# Reading an antibody interface on a Schistosoma thioredoxin domain

The surface this antibody Fv covers runs along the C-terminal helix of a Schistosoma thioredoxin domain-containing protein and spills onto neighbouring segments. All structures and binding changes here come from computer prediction, with no laboratory measurement.

Target: MNIRVILCERCGPCKILGPRLENIMKSYMNSVLLAKVDVDQLDTVAEKYKIKVVPTVISIKNGKEIERFEGAKEEEFIRRKIEYVLAHNG

Starting design: VH: EVQLVESGGSVVQPGRALRLSCAASGITFNTVYEYWVRQAPGKGLEWLGVISGTLGKTYYADSVKGRFTISRDNSKNTLYLQMNSLRIEDTAVYYCAKDLVSTGDTFVNNVVWGQGTTVTVSS VL: QSVLTQPRSVSGSPGQSVTISCTGTSSDVGYLGFVSWYQQHPGKAPKFMIYDDSKRASGVPDRFSGSKSGNTASLIISGLQAEDEADYYCSSLGRNMKDVFGGGTQLTVL

Computed backbone of the complex, before any changes:
């Protein structure tokens, strides 16, 4: 399963979310690949996923978007969402 | 459909131990989280702890940490609550609950509860 | 420790609408978190009603809806029916992956 974070390096919420996600991913290294995508550097990804707000976190399994959320959510929210996506074998 | 059945509730004296079981049947969804929740007579719901379906990691409420242990046997579809050093304030109906998600293309979330099993701690 | 505040009781007449509130913080109820709602009839186990603030669980009538504004979530029951008389609990995640329930709200249908 891949998680793509669409962010802007200067964005306050993005500065909070990035390290938070890296810490969370330590629990899921064998199941989840984290990729950070800066909208200022890779605009085509933002267009492909129709990004309207940064940061946006998109969960992808088998090339298909499963779920997304916006903003620098709390760690517990993020862990709960990861668990749901991992349990959803779609 | 999905059914959860708790068992093992009884009347016990303070300081004793008791193990509750939660047997699951009819599950076609994948388990995300498995919970124990209790409700003292005339009181609200109290979350006791959780085991994650993916990582097997456990978290406990402060009121029971160090005394209660959650475990599971996936081959028997059974969740356990080991309760040690029981106190009078542990008197309650104990529920198990399972947080489930669908497989396939459509995401569906459901939380299923058992009927409860009663634990009475009295001298 | 997280505390979710609900009114002790609310009442309404058949056919009316009632709202049950659940107030917390930005991290549990508010923008950074999420809320679930459960219904419990006397002597019965809780029933899963609403998740992710506003999504109805399978089999829940559409007269039940959830919303939130700021750090307050609301369970809204329209077209009130006698069988809606029950206790209602909100829940969210607290610190350290610990779930928390509100104190519960007793709904009386008059």
């Amino acid at each position: 399963m891949n998680i793509r974070v669409i962010l802007c390096e200067r964005c306050g919420p993005c500065k909070i979310l990035g390290p938070r996600l890296e810490n969370i991913m330590k629990s899921y290294m064998n199941s989840v690949l984290l990729a950070k995508v800066d909208v200022d550097q890779l605009d085509t990804v933002a267009e492909k996923y129709k990004i309207k707000v940064v940061p946006t976190v998109i969960s992808i399994k088998n090339g298909k978007e499963i779920e997304r959320f916006e903003g620098a959510k709390e760690e517990e929210f993020i862990r709960r969402k990861i668990e749901y996506v991992l349990a959803h074998n779609g | 459909e999905v059914q959860l059945v708790e068992s093992g509730g009884s009347v016990v004296q303070p300081g004793r131990a008791l193990r509750l079981s939660c047997a699951a049947s009819g599950i076609t969804f994948n388990t995300v989280y498995e919970y124990w929740v209790r409700q003292a007579p005339g009181k609200g719901l109290e979350w006791l702890g959780v085991i994650s379906g993916t990582l097997g990691k456990t978290y406990y409420a402060d009121s029971v940490k160090g005394r209660f242990t959650i475990s599971r046997d996936n081959s028997k579809n059974t969740l356990y609550l080991q309760m040690n050093s029981l106190r009078i304030e542990d008197t309650a109906v104990y529920y198990c609950a399972k947080d489930l998600v669908s497989t396939g293309d459509t995401f569906v979330n459901n939380v299923v509860w058992g009927q409860g099993t009663t634990v009475t701690v009295s001298s | 420790q997280s505390v979710l505040t609900q009114p002790r009781s609310v009442s309404g007449s058949p056919g009316q609408s009632v709202t049950i509130s659940c107030t917390g913080t930005s991290s549990d109820v508010g923008y950074l978190g999420f809320v679930s709602w459960y219904q419990q009839h006397p002597g019965k186990a809780p029933k899963f009603m609403i998740y992710d603030d506003s999504k109805r669980a399978s089999g829940v009538p559409d007269r039940f809806s959830g919303s939130k504004s700021g750090n307050t979530a609301s369970l809204i029951i329209s077209g009130l029916q006698a069988e809606d008389e029950a206790d209602y609990y909100c829940s969210s995640l607290g610190r350290n992956m610990k779930d928390v329930f509100g104190g519960g709200t007793q709904l009386t249908v008059l």

Numbering is sequential along each chain. Residues marked VH or VL belong to the binder, and unmarked ones to the target. Each mutant is compared with the parent, the best design so far.

## VL glycine 94 to arginine

Problem: The starting design has no reliable pose, so VL Gly94 in CDR-L3 has no known partner. What does a long, positive side chain do here?

Solution: The swap is predicted to weaken binding. The pose stays uncertain, leaving no contacts to explain why.

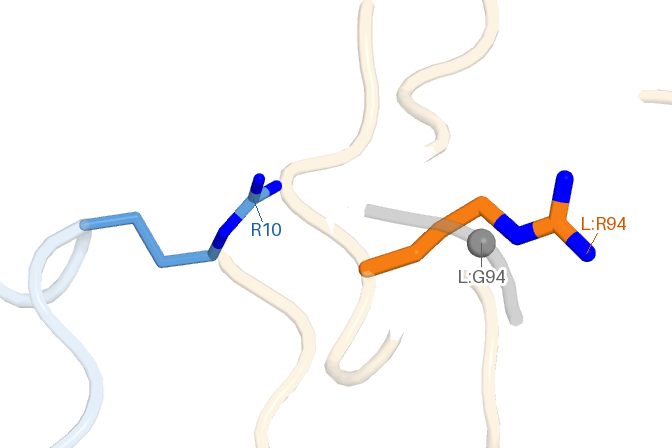
VL glycine 94 to arginine near Arg10, with the old side chain gray, the new one orange and target residues blue. Only one of the repeated predictions is pictured each time, with dashes for its possible hydrogen bonds; the text goes by what most predictions agree on, which may be fewer bonds.

## VH asparagine 30 to phenylalanine, tyrosine 33 to tryptophan, leucine 55 to asparagine and aspartate 99 to tryptophan

Problem: These positions span all three VH loops and have no established contacts. How does a more aromatic surface fare?

Solution: The mutant scores below the parent. It also lacks a dependable pose, and no single swap can be blamed.

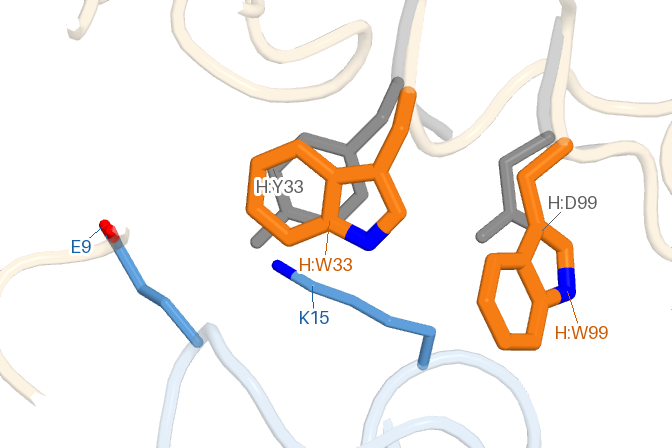
VH tyrosine 33 and aspartate 99, each to tryptophan, with Glu9 and Lys15.

## VH threonine 54 to valine

Problem: VH Thr54 in CDR-H2 has no known partner either. Does replacing its hydroxyl with a methyl matter?

Solution: Predicted binding strengthens, and this mutant becomes the parent. A credible pose emerges, with VH Val54 against Glu83 and Leu86. Valine probably suits these helix side chains because it brings no hydroxyl needing a partner.

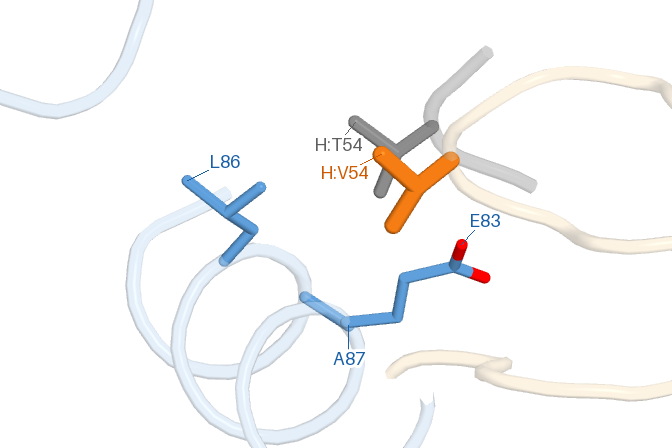
VH threonine 54 to valine, with Glu83, Leu86 and Ala87.

## VH valine 32 to threonine

Problem: VH Val32 in CDR-H1 rests against Glu83, Tyr84 and Ala87. What does the opposite exchange do here?

Solution: The mutant scores far below the parent, and the pose becomes unreliable. Since the shape hardly changes, the likely cost is burying a hydroxyl against a largely nonpolar patch.

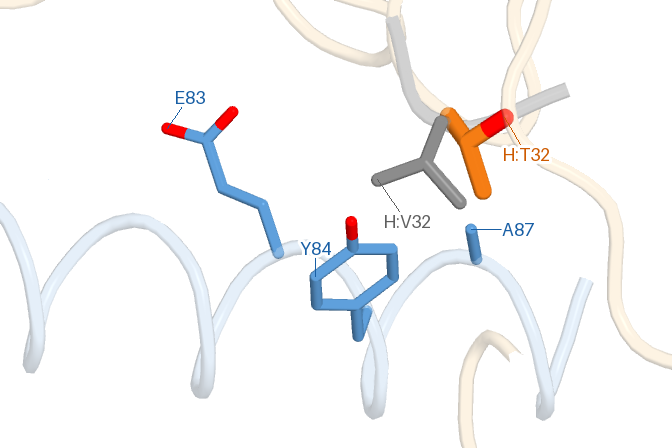
VH valine 32 to threonine, with Glu83, Tyr84 and Ala87.

## VH phenylalanine 107 to serine

Problem: VH Phe107 in CDR-H3 touches Ile66, Tyr84 and His88. Can a small polar residue serve instead?

Solution: Binding is predicted to weaken sharply. No trustworthy pose remains. The ring apparently bridges the target's strand and helix, a gap serine cannot fill.

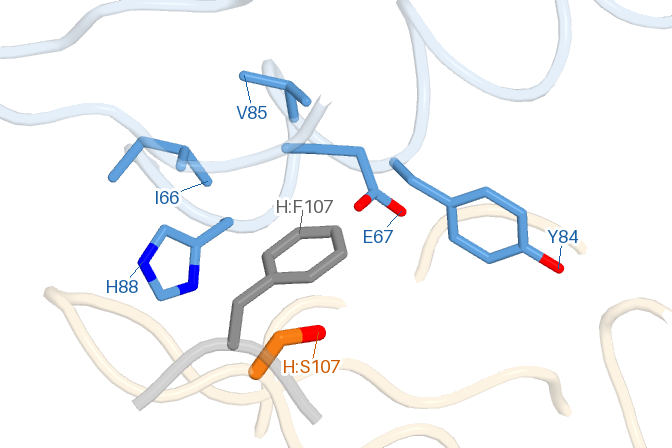
VH phenylalanine 107 to serine, with Ile66, Tyr84 and His88.

## VH tyrosine 33 to tryptophan

Problem: VH Tyr33 in CDR-H1 lies against Arg80 and Glu83 and hydrogen-bonds to the latter. How does another aromatic compare?

Solution: Tryptophan scores far below tyrosine, and the model no longer places the binder with confidence. The larger ring may fit poorly, and it lacks tyrosine's hydroxyl for bonding to Glu83.

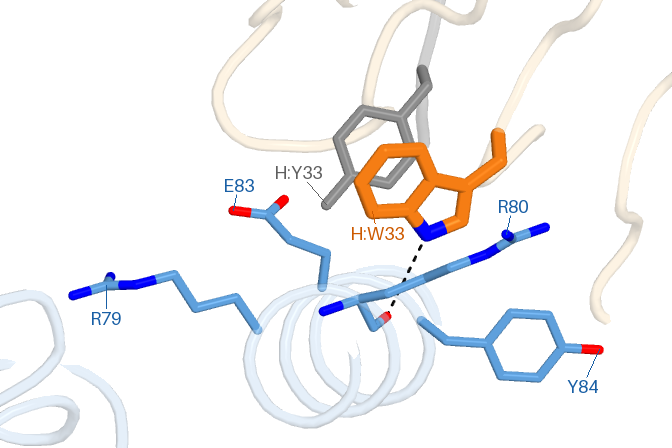
VH tyrosine 33 to tryptophan, with Arg80, Glu83 and Tyr84.

## VH asparagine 109 to phenylalanine; VL tyrosine 31 to arginine, leucine 93 to tyrosine and arginine 95 to lysine

Problem: VH Asn109 in CDR-H3 grazes Tyr84. VL Tyr31 in CDR-L1 touches Gly71 and makes a backbone hydrogen bond with Lys73. In CDR-L3, VL Leu93 meets Glu76 and Arg80, while VL Arg95 brushes Glu76. What do the swaps do together?

Solution: They are predicted to strengthen binding, and all four carry forward. VH Phe109 now packs against Tyr84, and VL Tyr93 adds Phe77 to its partners. VL Arg31 keeps the backbone bond but leaves Gly71, and VL Lys95 stays marginal. Aromatic packing along the helix plausibly helps, though neighbouring contacts also shift and the swaps' effects cannot be separated here.

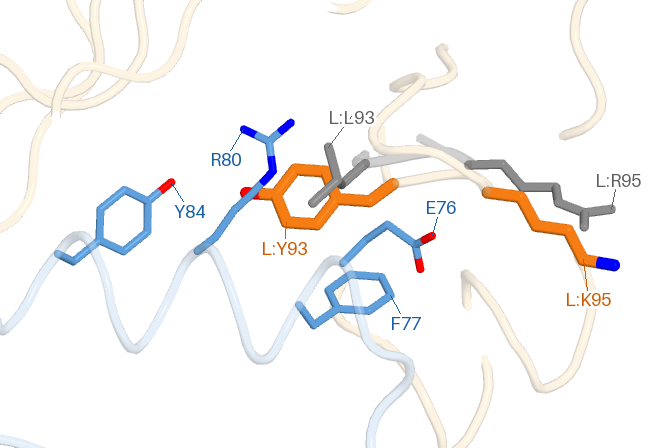
VL leucine 93 to tyrosine and arginine 95 to lysine, with Glu76, Phe77 and Arg80.

## VL phenylalanine 34 to serine

Problem: VL Phe34 in CDR-L1 contacts Phe69, Lys73, Phe77 and Lys81. What follows from removing its ring?

Solution: The mutant scores above the parent and replaces it. VL Ser34 touches only Phe77. VH Val54 gains a backbone hydrogen bond with Glu83, while VH Tyr35 loses its bond to Arg80 and VH Ser52 its bond to Glu83. The binder may sit more comfortably without the ring, but the contacts alone do not explain the gain.

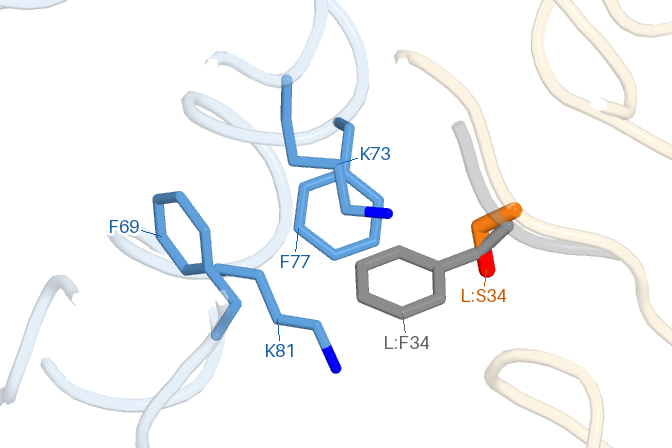
VL phenylalanine 34 to serine, with Phe69, Lys73, Phe77 and Lys81.

## VL leucine 32 to phenylalanine

Problem: VL Leu32 in CDR-L1 leans on Glu74, and their backbones share a hydrogen bond. Does a ring change anything?

Solution: Predicted binding is about the same, so the parent stays. VL Phe32 keeps those contacts and reaches Ala72, while VL Arg31 loses its bond with Lys73. The changes may cancel.

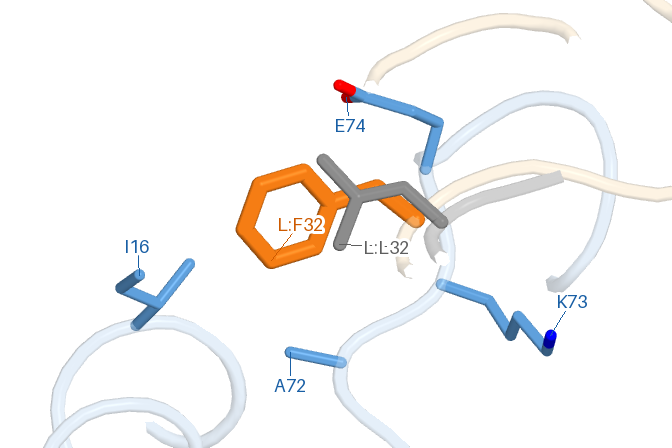
VL leucine 32 to phenylalanine, with Ala72, Lys73 and Glu74.

## VH serine 52 to methionine

Problem: VH Ser52 in CDR-H2 only skims Glu83. What happens with a longer, nonpolar side chain?

Solution: This swap is predicted to weaken binding. VH Met52 finds no lasting partner. Although VH Tyr35 regains its bond to Arg80, VH Tyr33 and VH Val54 lose theirs to Glu83, and VH Val54 leaves Tyr28. The extra bulk probably displaces these neighbours.

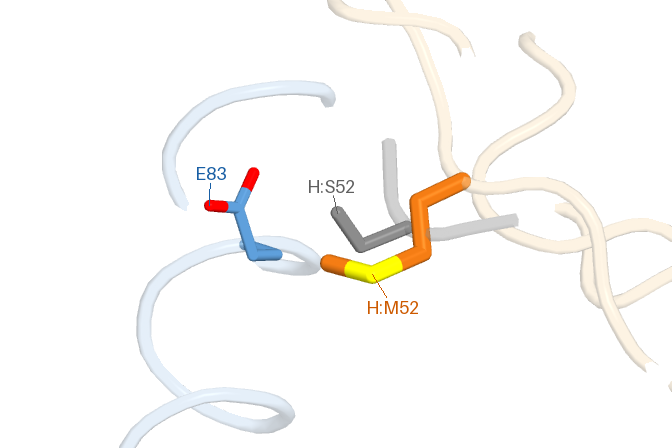
VH serine 52 to methionine, with Glu83.

## VH threonine 103 to alanine and phenylalanine 107 to glutamate; VL aspartate 52 to threonine and lysine 95 to arginine

Problem: VH Thr103 in CDR-H3 grazes His88 and Asn89, and VH Phe107 covers Ile66, Glu67, Tyr84 and His88. VL Asp52 in CDR-L2 forms a salt bridge with Lys81 but lies near the like-charged Glu67. VL Lys95 brushes Glu76. How does redistributing charge play out?

Solution: The combination scores far below the parent and has no reliable pose. Losing the VH Phe107 ring is a likely cause, given the serine result, and glutamate there could repel Glu67. The missing salt bridge may also contribute.

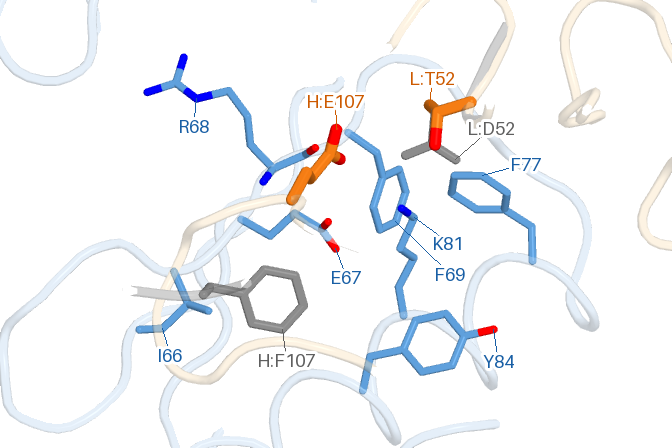
VH phenylalanine 107 to glutamate and VL aspartate 52 to threonine, with Ile66, Glu67, Lys81 and Tyr84.

## VL leucine 32 to glutamine

Problem: VL Leu32 still meets Glu74 through packing and a backbone bond. What does a polar side chain do?

Solution: The mutant scores level with the parent, which is retained. VL Gln32 keeps both interactions. With leucine, phenylalanine and glutamine faring alike, this position seems to work mainly through its backbone.

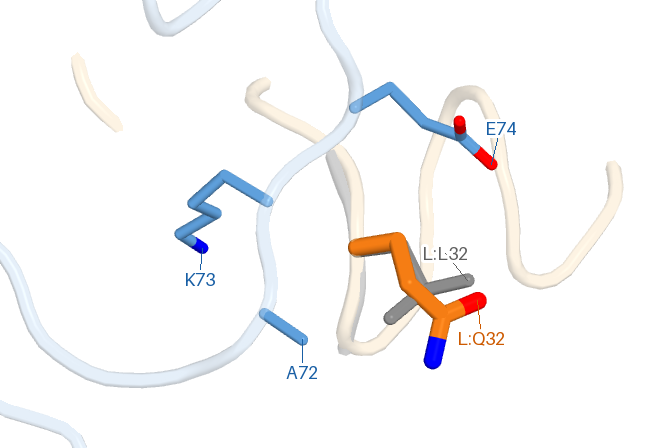
VL leucine 32 to glutamine, with Ala72, Lys73 and Glu74.

## VH tyrosine 33 to glutamate, valine 54 to arginine, leucine 55 to tryptophan and valine 101 to tyrosine

Problem: VH Tyr33 contacts Arg80, Glu83 and Tyr84, and VH Val54 contacts Tyr28, Glu83 and Leu86; both hydrogen-bond to Glu83. VH Leu55 touches Tyr28, and VH Val101 in CDR-H3 meets Tyr84, Ala87 and His88. How do charged and larger replacements fare?

Solution: Predicted binding weakens greatly, and the pose is no longer dependable. Glutamate may repel Glu83, and the bulkier residues may crowd the helix, but no swap is isolated.

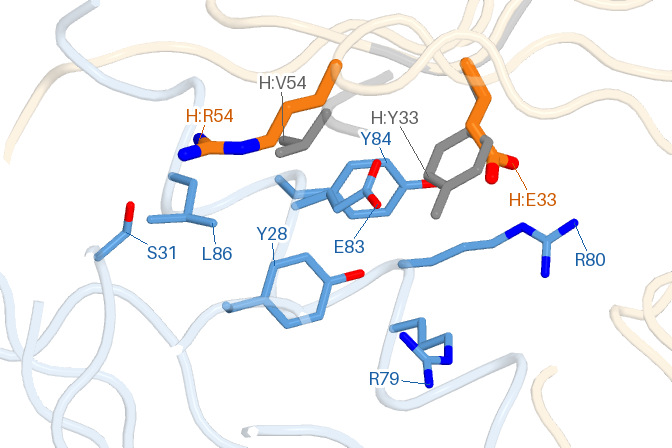
VH tyrosine 33 to glutamate and valine 54 to arginine, with Tyr28, Arg80, Glu83 and Leu86.

## VL tyrosine 93 to glycine

Problem: VL Tyr93 lies against Phe77 and Arg80. What if its side chain is removed?

Solution: The mutant scores below the parent. VL Gly93 merely grazes Glu76, VL Asn96 loses its backbone bond with that residue, and VL Asp99 approaches its like charge. VH Tyr35 and VH Ser52 recover their hydrogen bonds, apparently without making up for the lost ring.

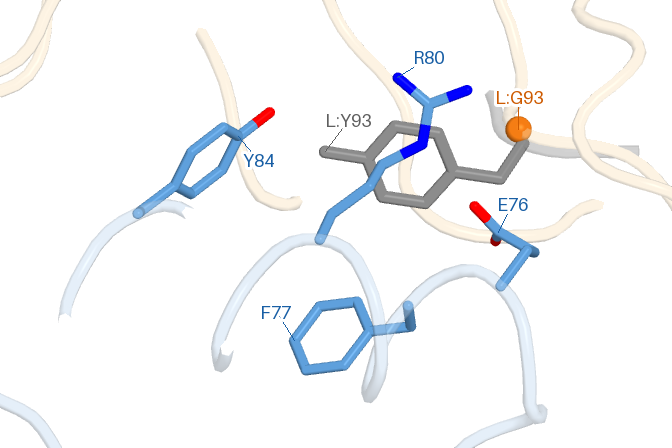
VL tyrosine 93 to glycine, with Glu76, Phe77 and Arg80.

## VH tyrosine 35 to leucine

Problem: VH Tyr35 in CDR-H1 lightly touches Arg80 and Tyr84. Does leucine make a difference?

Solution: Predicted binding is essentially unchanged, and the parent stands. VH Leu35 has no persistent target contact, while VL Met97 gains a backbone bond with Arg80. The tyrosine seems to contribute little in this pose.

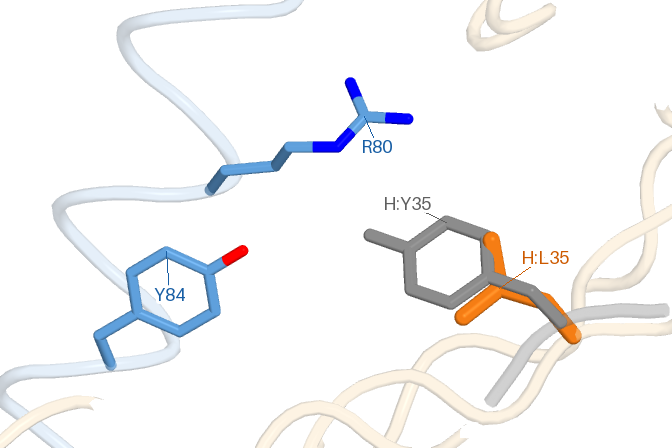
VH tyrosine 35 to leucine, with Arg80 and Tyr84.

## What this target wants

The best design carries VH Val54 and Phe109 with VL Arg31, Ser34, Tyr93 and Lys95. It scores far above the start, with a confidently predicted interface.

Final design: VH: EVQLVESGGSVVQPGRALRLSCAASGITFNTVYEYWVRQAPGKGLEWLGVISGVLGKTYYADSVKGRFTISRDNSKNTLYLQMNSLRIEDTAVYYCAKDLVSTGDTFVFNVVWGQGTTVTVSS VL: QSVLTQPRSVSGSPGQSVTISCTGTSSDVGRLGSVSWYQQHPGKAPKFMIYDDSKRASGVPDRFSGSKSGNTASLIISGLQAEDEADYYCSSYGKNMKDVFGGGTQLTVL

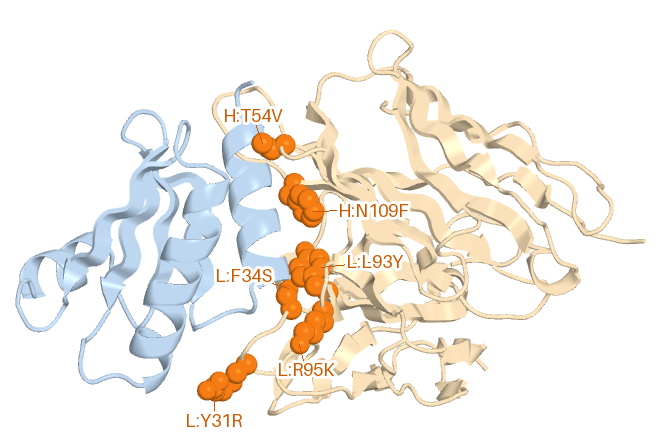
The final complex, with the target pale blue, the binder pale orange and changed side chains as orange spheres.

The predictions favor nonpolar and aromatic packing along the helix from Phe77 to Ala87. Compact valines suit VH 32 and 54, tyrosine at VH 33 both packs and bonds to Glu83, and phenylalanine at VH 107 spans Ile66, Tyr84 and His88. Tyrosine at VL 93 covers Phe77 and Arg80. VH Val101 and VH Phe109 also meet Tyr84, though neither is tested alone.

Around this core, VL 31 to 33 make backbone bonds with Lys73 and Glu74, while VL Asp52 and VL Asp99 pair with Lys81 and Arg80. Serine is favored at VH 52 and VL 34, whereas VL 32 and VH 35 tolerate the alternatives tried.

The predictions argue against a hydroxyl at VH 32 or 54, extra bulk at VH 33 or 52, and removing the rings at VH 107 or VL 93.